# Nanobody variants against an MPN domain-containing protein

The target was an MPN domain-containing protein from Sphingomonas.

Target sequence: MVAVAYLDPNRRLLGMRHVAGGRDQVAVSIRRIAADALTFDAVGVVMAHNHPSGDATPSARDLAFTRALAAGLRTLEVVLLDHLVIAGERVTSLRAMGVV

Starting nanobody (numbered sequentially, not by an antibody scheme): EVQLVESGGGVVQPGGSLRLSCAASGFTFSDHVMYWYRQAAGIERELIASIIIFGLASYVDSVKGRFTISRDNSENTMYLQMNSLRAEDTGLYYCASSEPENGVWRASKIDYWGQGTLVTVSS

Co-folded model of the target and the binder:
Amino acid sequence: MVAVAYLDPNRRLLGMRHVAGGRDQVAVSIRRIAADALTFDAVGVVMAHNHPSGDATPSARDLAFTRALAAGLRTLEVVLLDHLVIAGERVTSLRAMGVV
Amino acid sequence: EVQLVESGGGVVQPGGSLRLSCAASGFTFSDHVMYWYRQAAGIERELIASIIIFGLASYVDSVKGRFTISRDNSENTMYLQMNSLRAEDTGLYYCASSEPENGVWRASKIDYWGQGTLVTVSS
């Protein structure tokens, strides 16, 4: 499961896309996120997804996706504020890890 | 049938605290974005806090640092912990939610409102 939140300059929620995930890690494309950000006139994005395994450690694919997403959004003057990996009660912030 | 029922309002002195609850039924609570709005006399309702399905919260500047929104999906209940209350926090507090369209929630589209719970902050 993946949720992407779109925020205004005051960090208020403009909208959210919720994608029910199968066993794949990230089922939403950067193209979709960029299109949504423009549609909502968002300046900030927060992404979250869960690991059903119970391990909140980001995968190499999670890291690569996050870096590519942040770079892509930056060209649109949209900031990826964080990417959260959630496993039960555990939460890993990729911003806190320095990836974002 | 969706129902949102607020509780926990009351009269409190400035600097005091209150905890509001919103009991939800009639939808899958864990899948919904939930909101707190407030309305002072003679003013339109204003969004003050929101919480998405993973528990990520956002706040307007006037309450940031003083109010905390949270949710308990096992109890189908959203909360608003209000600390350091001020006279300008006086008003009716509403919980709200909306249905998604094609997996997308929009903050500008509210489908469900509670009846409101009154918070009065007076010296």

All structures and binding effects reported here were computed, and none was measured experimentally.

## 1. Gly103 to Leu, Arg106 to Leu

Changing binder Gly103 and Arg106 to Leu gave a large predicted loss against the starting design, the first incumbent. In that design's CDR3 loop, Gly103 made a backbone hydrogen bond with target His18, and Arg106 lay against target Phe40. The mutant could not be placed reliably, so its contacts were unknown.

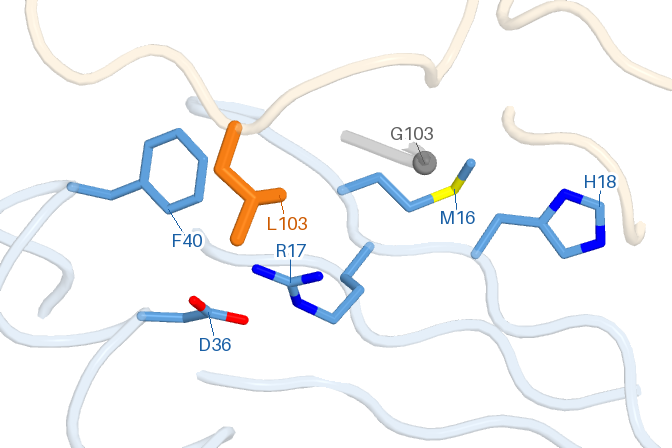
Gly103 to Leu, overlaid on the incumbent's pose, with the old residue gray, the new one orange, and target residues including Arg17, His18 and Phe40 blue. Here and below, any dashes link polar atoms that lie close in one sampled model; the text goes by what most predictions agree on, which may be fewer bonds.

## 2. Gly103 to Trp, Trp105 to Val

With Gly103 to Trp and Trp105 to Val, the nanobody was predicted to bind worse. Trp105 had covered target Met16 and His18 and hydrogen-bonded to the Met16 backbone. No dependable pose emerged, but crowding at 103 or reduced coverage at 105 could have contributed.

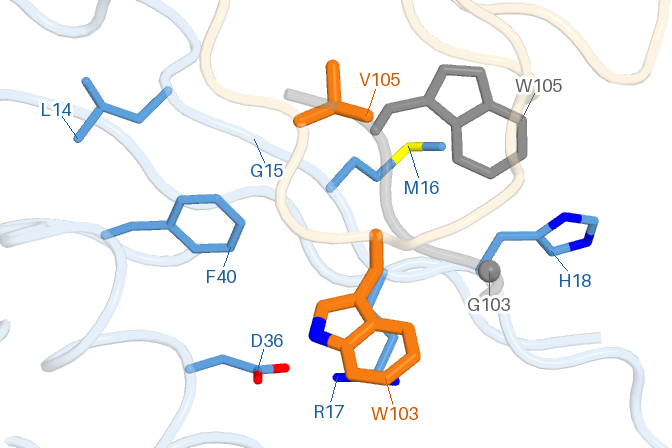
Gly103 to Trp and Trp105 to Val, overlaid on the incumbent's pose near target Met16, Arg17 and His18.

## 3. Trp105 to Tyr, Ala107 to Leu

Trp105 to Tyr with Ala107 to Leu produced a large predicted loss. Ala107 had rested against target Leu14, their backbones hydrogen-bonded. Leucine may have been too bulky for so close an approach, although the mutant's placement was uncertain and neither change was isolated.

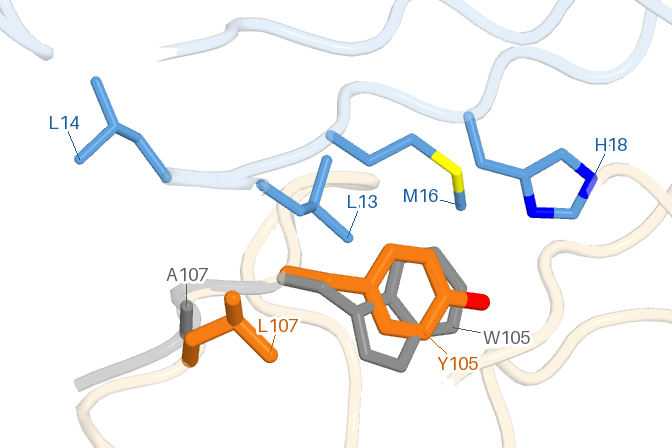
Trp105 to Tyr and Ala107 to Leu, with target Leu13, Leu14, Met16 and His18.

## 4. Phe54 to Val, Ala107 to Val

A predicted loss followed Phe54 to Val and Ala107 to Val. Phe54, in CDR2, had occupied a largely nonpolar patch formed by target Met1, Ala3, Ala48, His49 and Ile86. Valine would probably span less of it, but the modelled complex was too uncertain to confirm this.

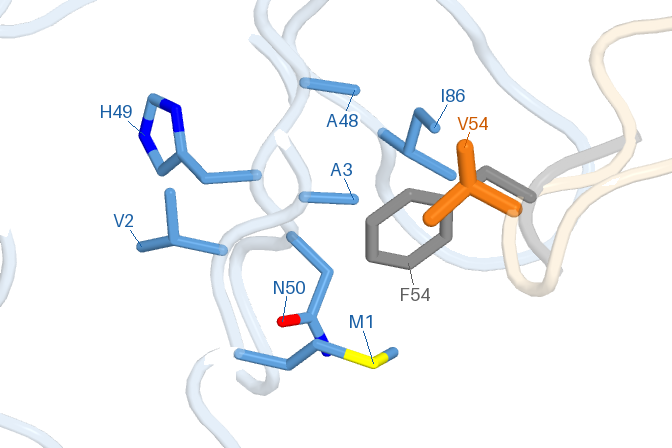
Phe54 to Val beside target Met1, Ala3, Ala48 and Ile86.

## 5. Phe54 to Tyr, Asn102 to Gln

The mutant carrying Phe54 to Tyr and Asn102 to Gln was predicted to bind much worse. Asn102 had only grazed target Arg17, whereas Phe54 had extensive contacts. Burying a tyrosine hydroxyl there could be costly, though no trustworthy pose supported that inference.

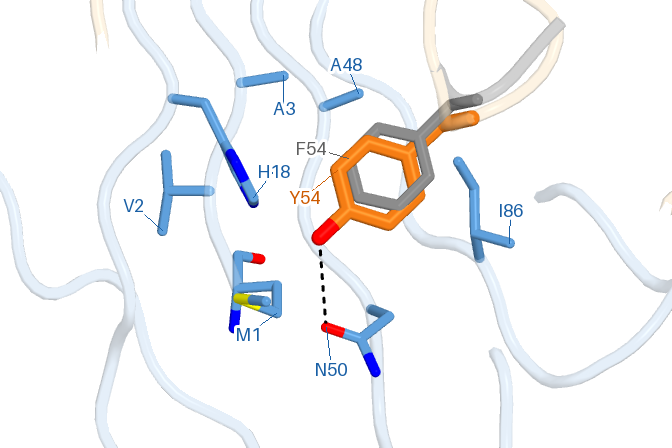
Phe54 to Tyr beside target Met1, Ala3, His18 and Ile86.

## 6. Phe54 to Met, Val104 to Trp

Combining Phe54 to Met with Val104 to Trp caused a large predicted loss. Val104 had sat against target Arg17 and Phe40, where tryptophan might not fit, and methionine lacks the rigid ring of Phe54. The new contacts could not be resolved.

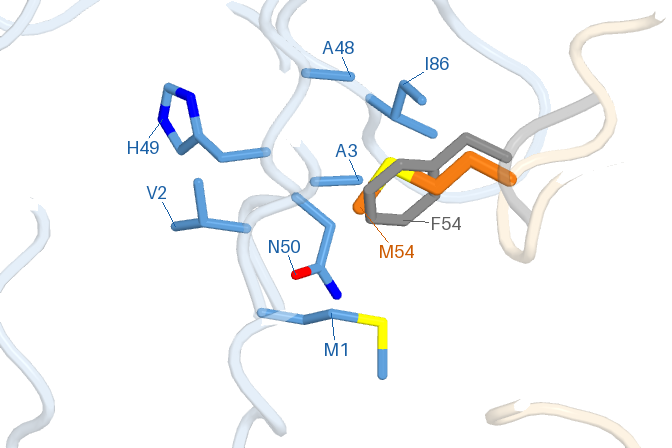
Phe54 to Met with target Met1, Ala3, Ala48 and Ile86.

## 7. Phe54 to Asp, Gly103 to Lys

Phe54 to Asp and Gly103 to Lys together gave a large predicted loss. The binding geometry was undetermined. A charge facing the nonpolar patch would plausibly be unfavorable, as would a long side chain where the backbone had approached target His18.

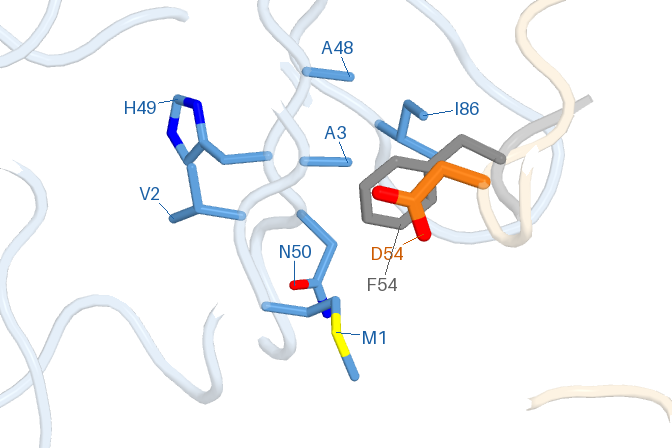
Phe54 to Asp with target Ala3, Ala48, His49 and Ile86.

## 8. Phe54 to Met, Asn102 to Trp

After Phe54 to Met and Asn102 to Trp, the nanobody was predicted to bind much worse. It lacked a convincing pose. Both Met54 mutants had now fared poorly, consistent with the target's patch preferring phenylalanine, although each carried a second change.

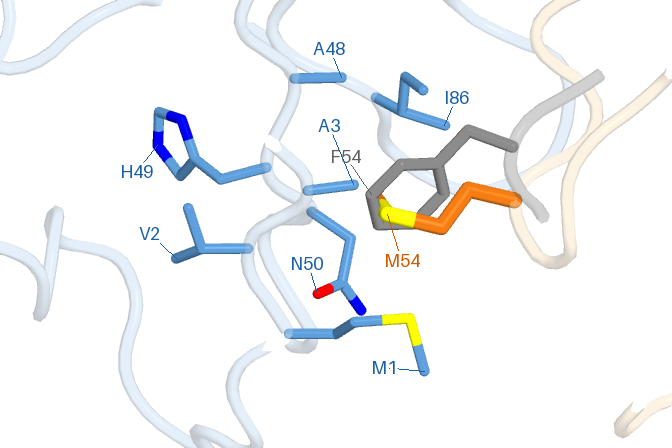
Phe54 to Met near target Met1, Ala48, His49 and Asn50.

## 9. Ile53 to Pro, Trp105 to Arg

Ile53 to Pro with Trp105 to Arg yielded a predicted gain, and this mutant became the incumbent. Ile53 had touched target Ala3 and His18, whereas Pro53 lay against Met16. Arg105 kept the backbone bond to target Met16 but lost tryptophan's packing on Met16 and His18. Proline may have shaped CDR2 well enough to offset that loss, but the changes were not tested separately.

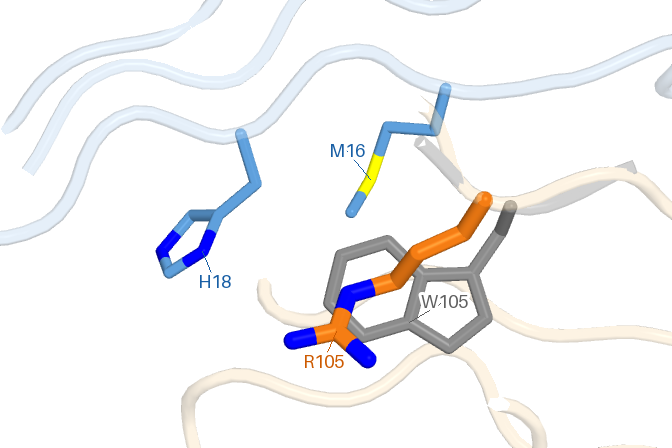
Trp105 to Arg beside target Met16 and His18.

## 10. Ser50 to Asn, Gly103 to Asn

Changing Ser50 and Gly103 to Asn led to a large predicted loss. Ser50 had brushed target Leu13, and Gly103 had bonded to target His18; neither replacement could be located confidently. Every substitution of Gly103 accompanied a loss, suggesting a need for its small size or backbone freedom.

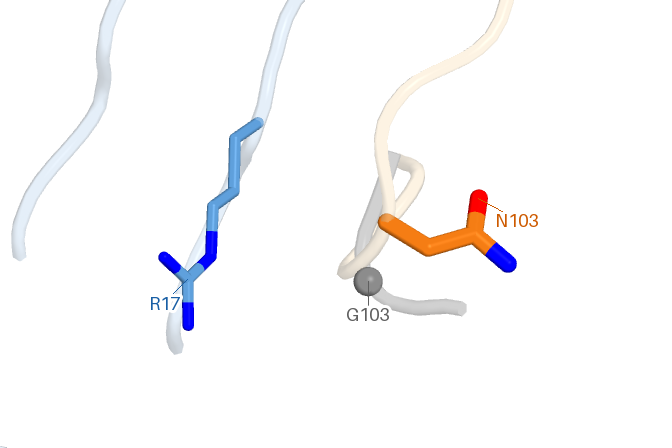
Gly103 to Asn beside target Arg17.

## 11. Asp31 to Glu, Asn102 to Phe

The mutant with Asp31 to Glu and Asn102 to Phe was predicted to bind much worse. In the incumbent, Asp31 of CDR1 contacted target His18, and the Asn102 backbone hydrogen-bonded to target Arg17. Larger residues may have disturbed either interaction, but without a reliable pose the cause remained open.

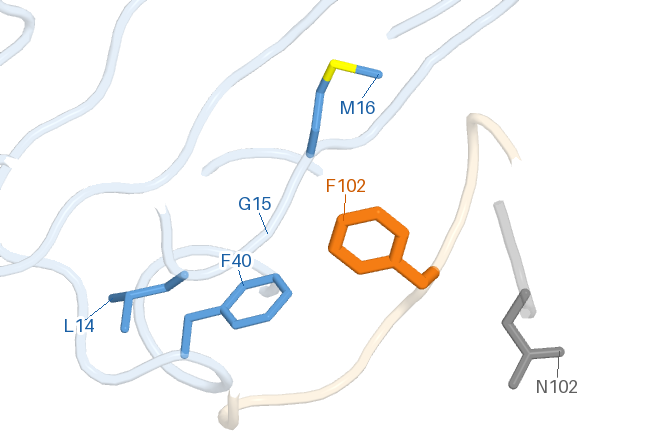
Asn102 to Phe, overlaid on the incumbent's pose, with target Leu14, Gly15, Met16 and Phe40.

## 12. Pro53 to Ala, Ala107 to Val

Pro53 to Ala and Ala107 to Val resulted in a predicted loss. Ala53 gave up target Met16 and only skimmed His18. Val107 kept the backbone bond to target Leu14 and added packing against Leu13 and Leu14. Elsewhere, binder Val104 gained target Met16, but Phe54 lost target His49 and Asp61 lost its salt bridge to target Arg12. The added packing apparently did not compensate.

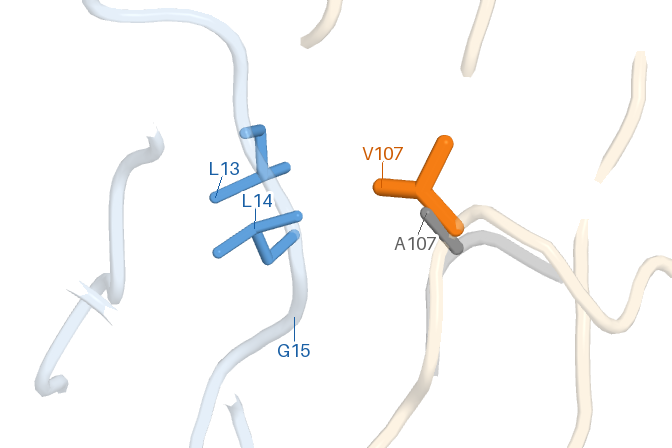
Ala107 to Val with target Leu13, Leu14 and Gly15.

## 13. Ser50 to Arg

The single change Ser50 to Arg produced a large predicted loss. Serine had made only marginal contact with target Leu13, yet the mutant had no well-defined pose. There was probably little room for a long, charged side chain beside that leucine.

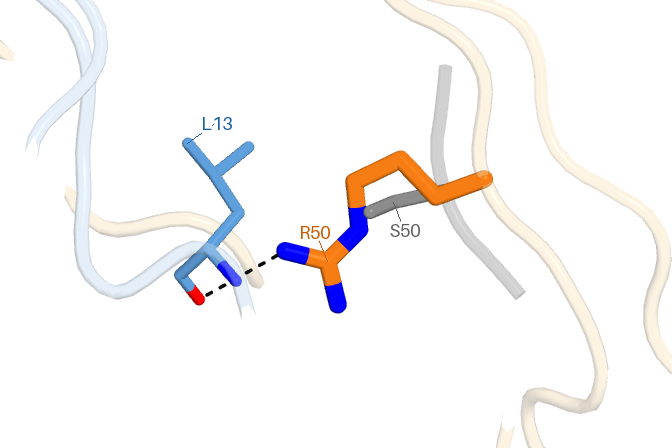
Ser50 to Arg beside target Leu13.

## 14. Phe54 to Pro, Tyr59 to Arg

With Phe54 to Pro and Tyr59 to Arg, the nanobody was predicted to bind worse. Pro54 retained target Met1, Ala48 and Ile86 but lost Ala3 and His49, suggesting poorer filling of the patch. Position 59 stayed peripheral, moving from target Arg12 to Asn10 and Arg11. Some contacts formed elsewhere, while binder Asp31 and Asn102 lost theirs with target His18 and Arg17, respectively.

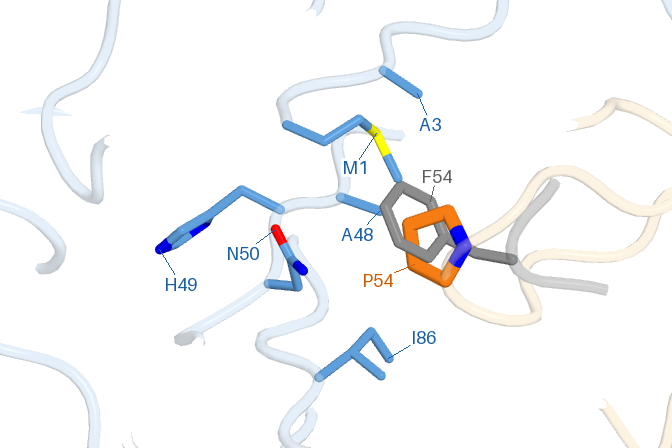
Phe54 to Pro with target Met1, Ala3, Ala48 and Ile86.

## 15. Asp31 to Ile, Ile52 to Phe

A large predicted loss accompanied Asp31 to Ile and Ile52 to Phe. Ile52 had nestled against target Leu13 and Met16, where a ring might be too large, and Ile31 removed a polar neighbor of target His18. The mutant's orientation was too uncertain to distinguish these explanations.

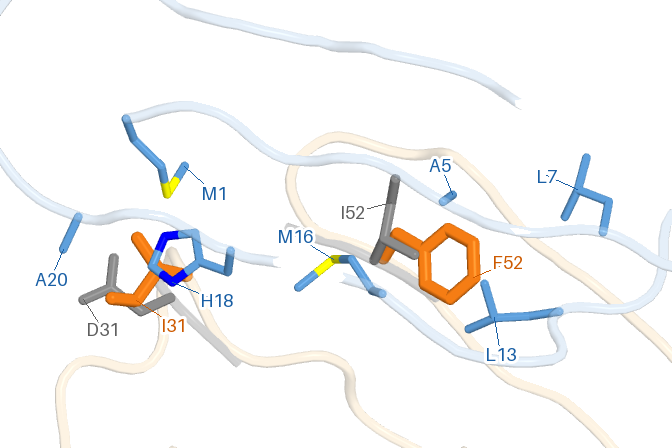
Ile52 to Phe and Asp31 to Ile, overlaid on the incumbent's pose near target Leu13, Met16 and His18.

## 16. Val104 to Ile, Arg105 to Tyr

Val104 to Ile and Arg105 to Tyr gave a large predicted gain, and both were carried forward. Ile104 kept valine's contacts with target Arg17 and Phe40. Tyr105 preserved the backbone bond and restored packing against target Met16 and His18, although binder Phe54 lost target His49. Fuller coverage of this strand was a plausible cause. Tyrosine's presence here also cast suspicion on Leu107 in mutant 3, though the backgrounds differed.

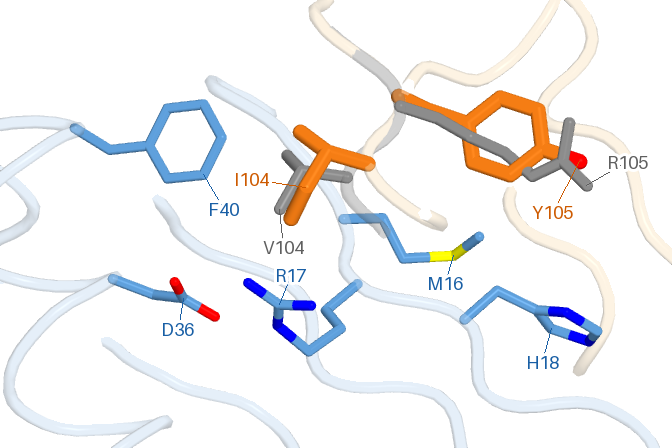
Val104 to Ile and Arg105 to Tyr, with target Met16, Arg17, His18 and Phe40.

## 17. His32 to Asn

The His32 to Asn mutant was predicted to bind better and became the incumbent. Neither residue at this CDR1 position touched the target consistently, so the contacts did not explain the gain.

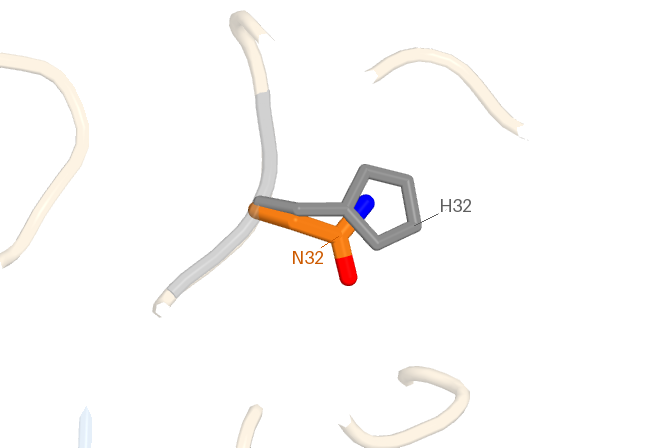
His32 to Asn, with no target residue near enough to draw.

## 18. Tyr105 to Gln

Changing Tyr105 to Gln brought a predicted loss. Glutamine maintained the backbone bond to target Met16 but no longer packed against Met16 or His18. This isolated change suggested that the aromatic ring contributed beyond the backbone pairing.

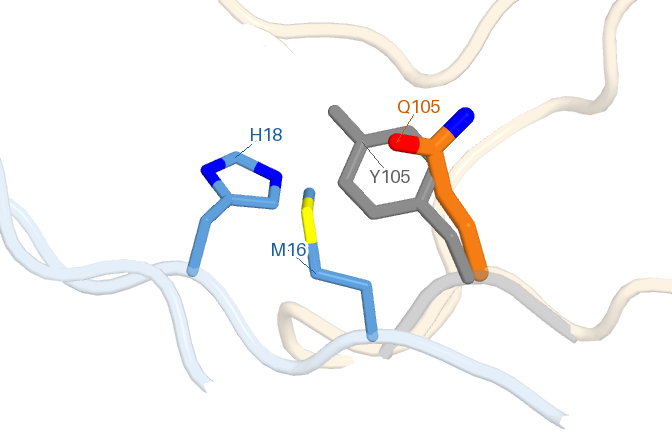
Tyr105 to Gln beside target Met16 and His18.

## 19. Pro53 to Ile, Ser108 to Asp

Pro53 to Ile with Ser108 to Asp caused a large predicted loss. Ile53 reached target Met1, Ala3 and His18 as well as Met16, while position 108 had no stable contact before or after. Among other shifts, binder Leu56 moved from target Val46 to Leu84, Ser58 lost its packing on target Arg12, and Tyr105 lost target His18. Proline may therefore have helped position its neighbors, although an effect of the new charge could not be excluded.

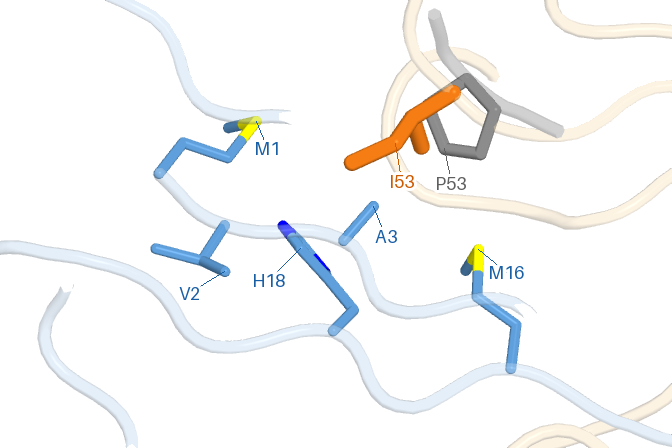
Pro53 to Ile with target Met1, Ala3, Met16 and His18.

## Final design and preferences of the target

Mutant 17 was the best overall and was predicted to bind much better than the start, with a confidently modelled interface. It carried His32 to Asn, Ile53 to Pro, Val104 to Ile and Trp105 to Tyr.

Final sequence: EVQLVESGGGVVQPGGSLRLSCAASGFTFSDNVMYWYRQAAGIERELIASIIPFGLASYVDSVKGRFTISRDNSENTMYLQMNSLRAEDTGLYYCASSEPENGIYRASKIDYWGQGTLVTVSS

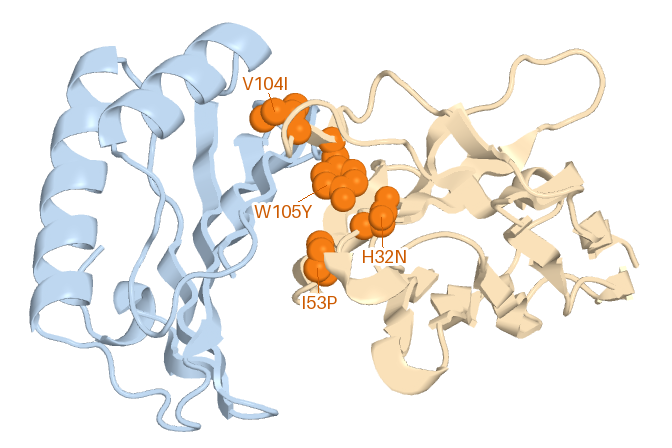
The final complex, with the target pale blue, the binder pale orange and the changed side chains as orange spheres.

The predictions favored a CDR3 that paired with the target's strand, through backbone bonds from binder positions 103, 105 and 107 to target His18, Met16 and Leu14. The preferred residues were glycine at 103, a branched aliphatic at 104 against target Arg17 and Phe40, an aromatic at 105 over target Met16 and His18, and a small alanine at 107. In CDR2, they favored Ile52 and Pro53 against target Met16, and Phe54 in the nonpolar patch around target Ala3, Ala48 and Ile86. Asn32 helped without a steady contact.

The clearest changes to avoid, according to the predictions, were arginine at binder position 50 and trading the ring at 105 for glutamine. Replacing Phe54 or Gly103, or enlarging residues 52, 102 or 107, was also disfavored, although that evidence came only from paired changes.